The target is a bacterial DUF2442 domain-containing protein, possibly a single domain of it. Its binding site combines a largely hydrophobic helical face, neighbouring strands and an acidic loop.

Target sequence: MLASERLLEIKDKYGRKLHRIVPLELDEETLRLVLYLKDGTNLRITEQWLGETLERYSYYWLTSANELKVGWDNAPHHTQVVSFPHHKHIGKQSDVRPSQETSLEQVMLIVLADA

The starting design is an 81-residue minibinder: SRAERLHRDIRTIAKVAKVFAGPKVQALVDDFLAKATTPEKAAKLLQKFVKDVKDNSDSETVIALANLIENVTKELVDELN

Binder helices 1 and 4 form the interface. On the target, the helix supplies Leu7, Leu8 and Lys11, the strand segment runs from Arg20 to Leu26, and the loop holds Asp27 and Glu28. All structures and interface effects described here are computed, not measured. Each round modifies the parent sequence, the best design so far, and is compared with it.

## Round 1

The swap p.Arg5Met replaces a helix 1 arginine that has no stable target contact. It is predicted to impair binding and is dropped. Methionine makes no lasting contact either, so the contacts do not explain the loss.

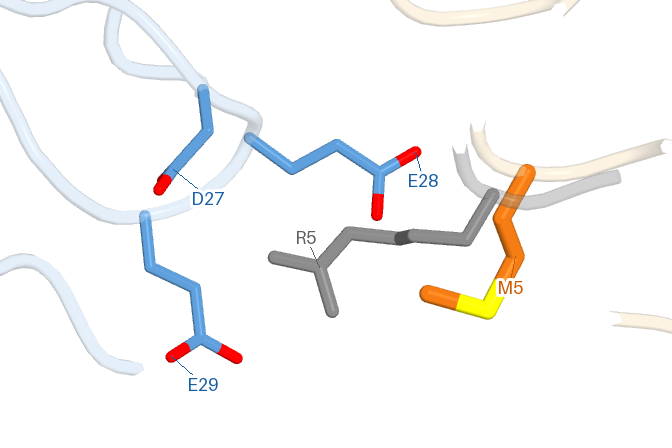
The p.Arg5Met swap, with the old side chain in gray, the new one in orange and target Asp27, Glu28 and Glu29 in blue. The close-ups each come from a single predicted structure, whose polar contacts are dashed; some don't hold up in repeat predictions, and the text doesn't count them.

## Round 2

In helix 4, p.Leu65Phe changes a leucine resting on target Pro23. The variant is predicted to bind better and becomes the parent sequence. Phenylalanine keeps that contact, binder Ala64 replaces Thr61 against the proline, and binder Phe20 reaches target Leu7. The larger ring probably fills this hydrophobic patch more completely.

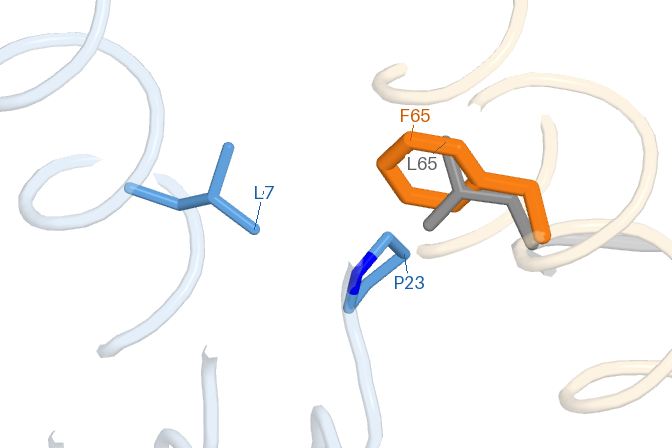
The p.Leu65Phe swap with target Leu7 and Pro23.

## Round 3

The pair p.Ile13Met + p.Phe65Leu alters a helix 1 contact with target Leu26 and restores leucine against target Pro23. The predicted effect is strongly negative. Met13 only grazes Leu26, and binder Val16 and Phe20 lose target Leu7. Looser hydrophobic packing is the likely cause; the reversal undoes an earlier gain, but methionine's share is not isolated.

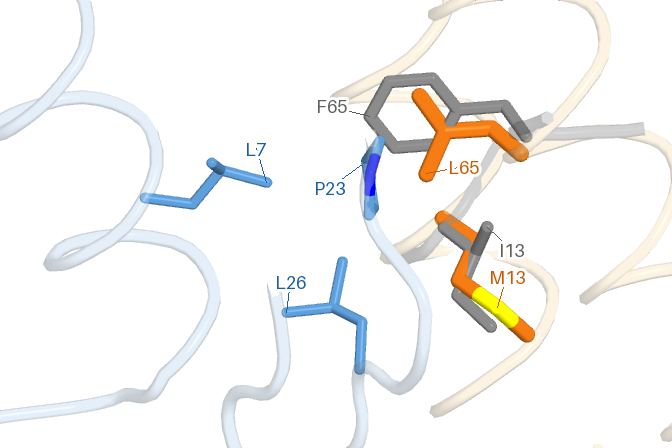
The p.Ile13Met + p.Phe65Leu swaps with target Leu7, Pro23 and Leu26.

## Round 4

The swap p.Thr61Val replaces a helix 4 threonine hydrogen-bonded to the backbone of target Ile21. It comes out far behind in the prediction. Valine cannot be placed reliably in the model. It resembles threonine in shape but lacks the hydroxyl, which suggests that the hydrogen bond matters.

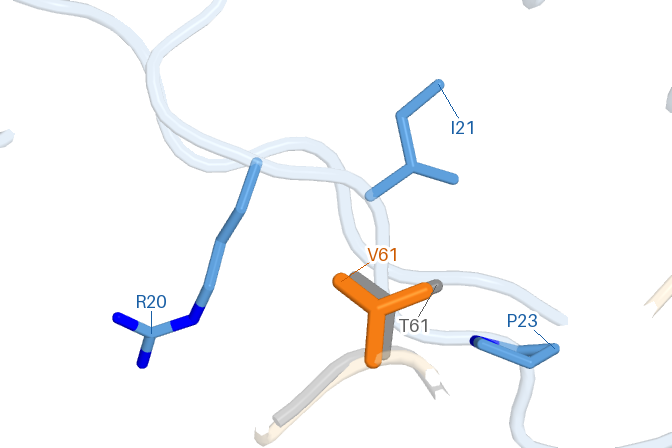
The p.Thr61Val swap with target Arg20, Ile21 and Pro23.

## Round 5

In helix 1, p.Arg8His changes the arginine that forms a salt bridge with target Glu28. The variant is predicted to bind much worse. Histidine hardly reaches the glutamate and is probably too short, and too seldom charged, to sustain the pairing.

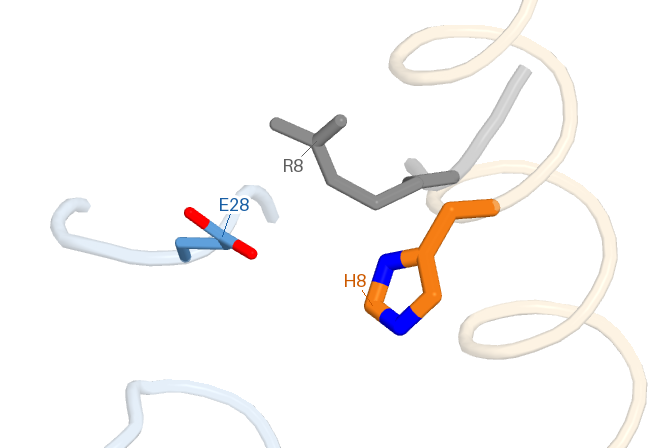
The p.Arg8His swap with target Glu28.

## Round 6

The pair p.Arg8Phe + p.Glu60Thr changes two salt-bridging residues, in helices 1 and 4, whose target partners are Glu28 and Arg20 respectively. It is predicted to be highly damaging. Phe8 merely brushes Glu28, while Thr60 touches Arg20 without a complementary charge. Binder Arg5 takes up a bridge to Glu28, but binder Asp9 and Ile13 lose their packing. The two broken bridges plausibly contribute, in unknown proportions.

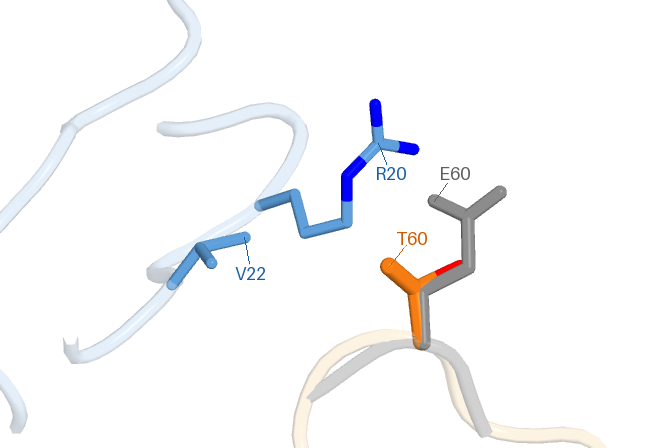
The p.Glu60Thr swap with target Arg20 and Val22.

## Round 7

Both swaps in p.Asp9Tyr + p.Val16Trp fall in helix 1. Asp9 lies against target Asp27 and near Glu28, while Val16 contacts target Ser4, Leu7 and Leu26. The pair is predicted to impair binding severely. Neither new side chain has a well-defined placement. The bulky rings may crowd the interface, though either could be responsible.

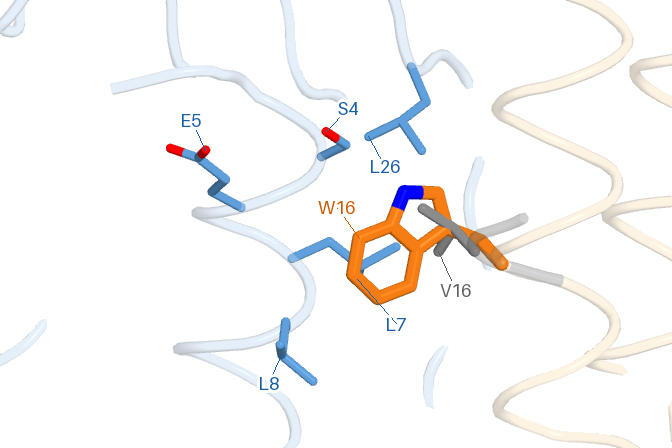
The p.Val16Trp swap with target Ser4, Glu5, Leu7, Leu8 and Leu26.

## Round 8

The swap p.Arg8Thr puts a small polar residue in place of the arginine paired with target Glu28. The predicted effect is negative. Threonine holds no stable target contact, again suggesting that this position needs length and positive charge.

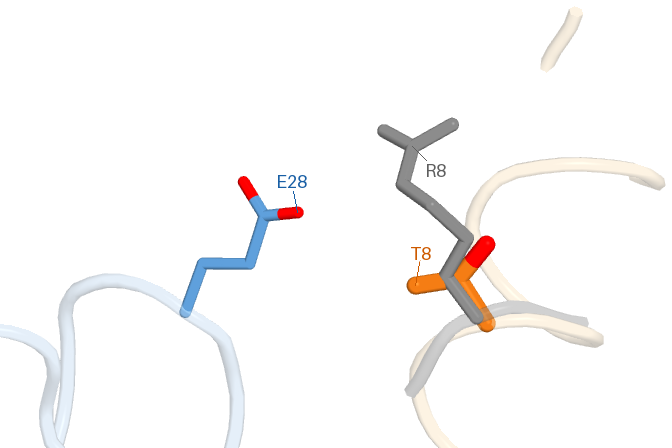
The p.Arg8Thr swap with target Glu28.

## Round 9

With p.Asp9Asn, an amide replaces the carboxylate beside target Asp27 and Glu28. The swap is predicted to improve binding and joins the parent sequence. Asparagine still rests on Asp27 but brings no negative charge near Glu28, so it probably relieves repulsion while preserving the fit.

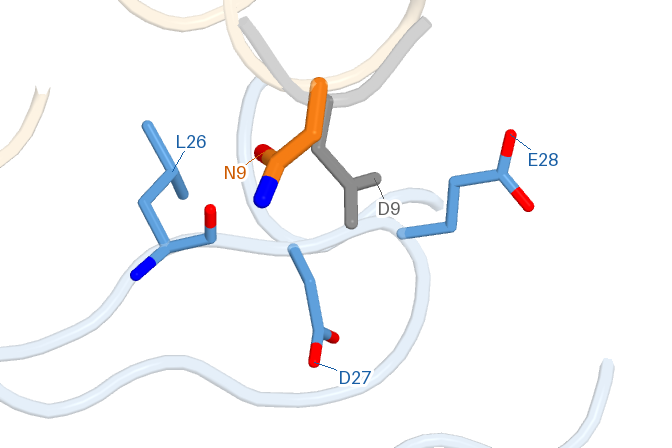
The p.Asp9Asn swap with target Leu26, Asp27 and Glu28.

## Round 10

The swap p.Lys41Glu reverses a charge in helix 3, at a position without persistent target contact. It is predicted to be tolerated, with essentially no change, and is not retained. Glutamate also stays off the target, which may explain the indifference. Binder Val16 loses target Ser4 at no apparent cost.

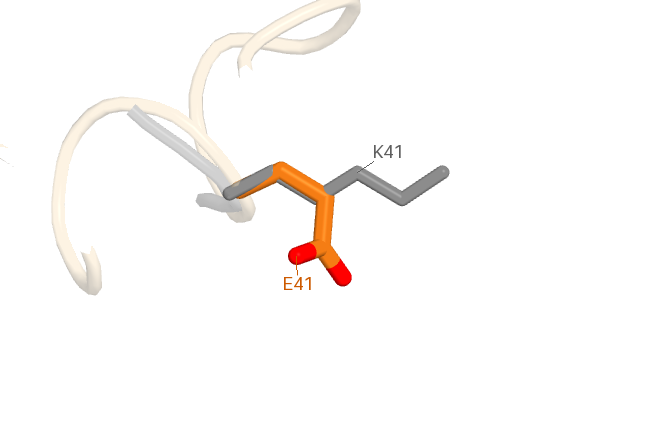
The p.Lys41Glu swap, with no target residue near enough to draw.

## Round 11

In p.Thr61Leu, leucine replaces the threonine hydrogen-bonded to target Ile21. The variant is predicted to bind far worse. Leucine contacts target Lys11 instead. Binder Val19 loses Lys11, and binder Val16 and Phe20 lose target Leu7, although Phe20 gains target Leu8. As with valine, the missing hydroxyl is a likely cause.

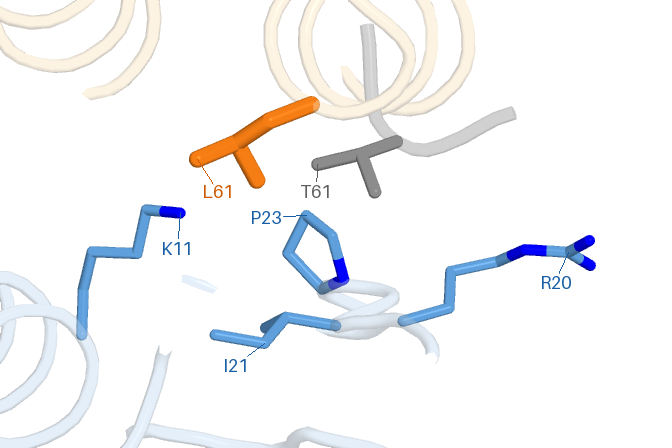
The p.Thr61Leu swap with target Lys11, Arg20, Ile21 and Pro23.

## Round 12

The pair p.Ala17Met + p.Leu46Gly alters helices 1 and 3, where neither original residue consistently touches the target. It comes out ahead in the prediction, and both swaps enter the parent sequence. Neither new residue makes a stable target contact, and binder Val16 loses target Ser4, so the contacts leave the gain unexplained. Repacking within the binder is possible, but neither swap can be credited alone.

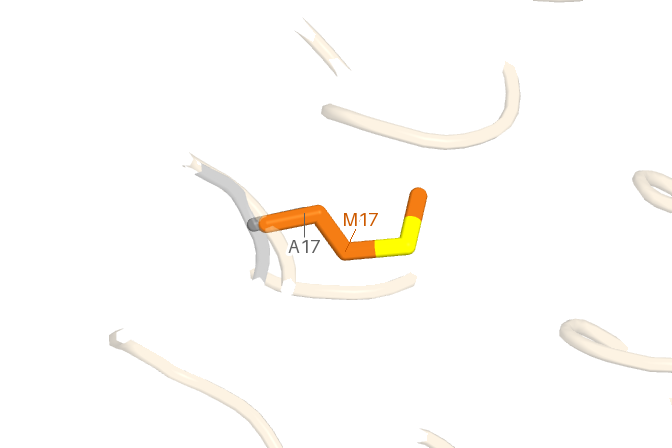
The p.Ala17Met swap, with no target residue near enough to draw.

## Round 13

The swap p.Leu68Pro changes a helix 4 leucine lying across target Pro23, Leu24 and Glu25. It is predicted to be very damaging. The model leaves the proline's position uncertain. Proline lacks a backbone amide hydrogen and leucine's reach, so it probably disturbs both the helix and its packing against the strand.

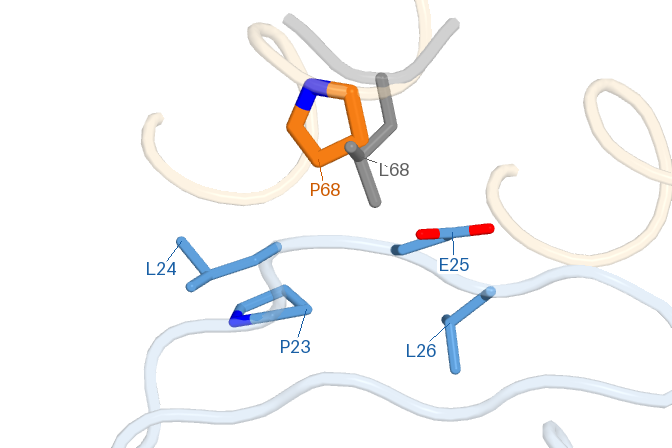
The p.Leu68Pro swap with target Pro23, Leu24, Glu25 and Leu26.

## Round 14

The pair p.Lys15Arg + p.Leu68Phe changes a helix 1 lysine without stable target contact and the leucine covering target Pro23 to Glu25. It comes out behind in the prediction. Arg15 remains unengaged, while Phe68 adds target Leu26. Binder Asn9 and Glu60 trade some packing for hydrogen bonds to target Asp27 and His19 respectively, and binder Arg8 loses its salt bridge. That loss may outweigh the added contacts.

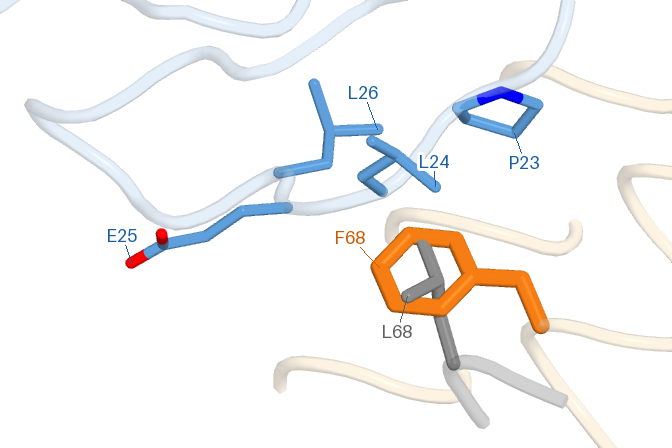
The p.Leu68Phe swap with target Pro23, Leu24, Glu25 and Leu26.

## Round 15

In p.Asn9Arg + p.Leu68Phe, the same swap over target Pro23 to Glu25 accompanies replacement of the asparagine touching target Asp27. The variant is predicted to bind worse. Arg9 forms a salt bridge with Asp27 and Phe68 again reaches target Leu26, but binder Arg8 loses its bridge, and binder Ile13 and Val16 lose Leu26. The ring may displace helix 1, although Phe68 is never tested alone.

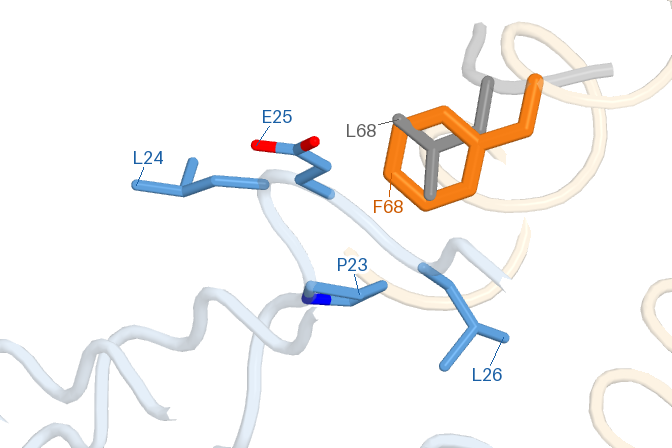
The p.Leu68Phe swap beside target Pro23 through Leu26.

## Round 16

The pair p.Phe20Ile + p.Ala64Glu changes a helix 1 ring touching target Leu7, Lys11 and Ile21, and a helix 4 alanine against target Pro23. The predicted effect is strongly negative. Ile20 keeps only Lys11, while Glu64 bridges to target Arg20 and touches Val22. Binder Val16 shifts from target Leu7 to Ser4 and Leu8, and binder Arg8 and Asn9 lose the acidic loop. The new bridge apparently cannot offset these losses, which either swap could cause.

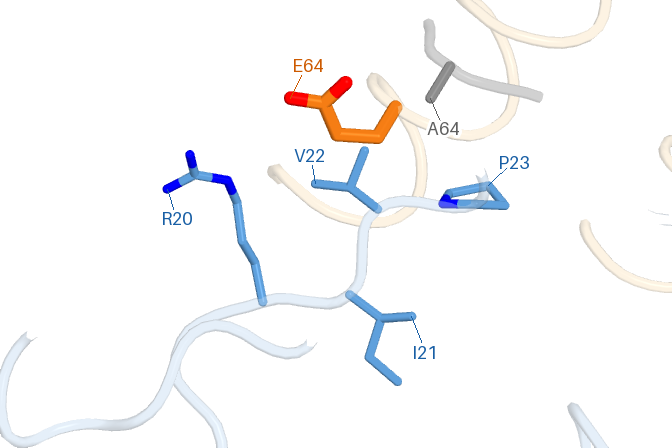
The p.Ala64Glu swap with target Arg20, Ile21, Val22 and Pro23.

## Final design

The best design carries p.Asp9Asn + p.Ala17Met + p.Leu46Gly + p.Leu65Phe. It is predicted to bind far better than the starting design, and its interface is modelled with confidence.

Final sequence: SRAERLHRNIRTIAKVMKVFAGPKVQALVDDFLAKATTPEKAAKLGQKFVKDVKDNSDSETVIAFANLIENVTKELVDELN

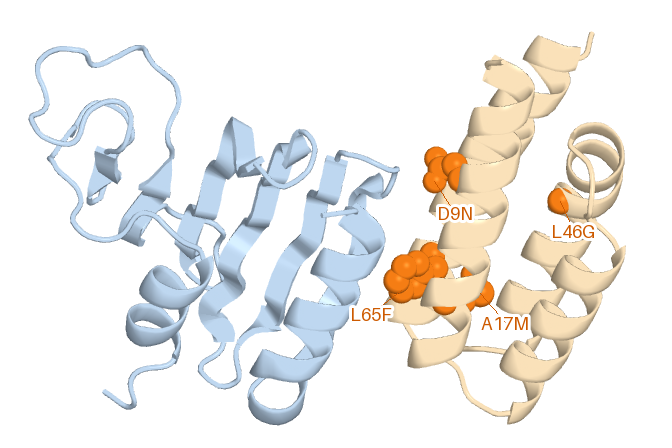
The final complex, with the target in pale blue, the binder in pale orange and side chains that differ from the start as orange spheres.

The predictions favor a hydrophobic centre flanked by specific polar contacts. In binder helix 1, Ile13, Val16, Val19 and the aromatic Phe20 cover target Leu7, Leu8, Lys11, Ile21 and Leu26. In helix 4, Ala64, Phe65 and Leu68 surround target Pro23, with phenylalanine preferred to leucine at position 65.

Facing the acidic loop, the favored binder residues are a long, positive arginine at position 8 and a neutral asparagine at position 9. Along the strand, binder Thr61 hydrogen-bonds to the target backbone, and binder Glu60 pairs with target Arg20.

The predictions argue against removing the hydroxyl at position 61, losing the Arg8 bridge, placing negative charge at position 9 or putting proline at position 68. Bulky aromatics at positions 9, 16 and 68 also look unfavorable, though that evidence comes only from paired swaps.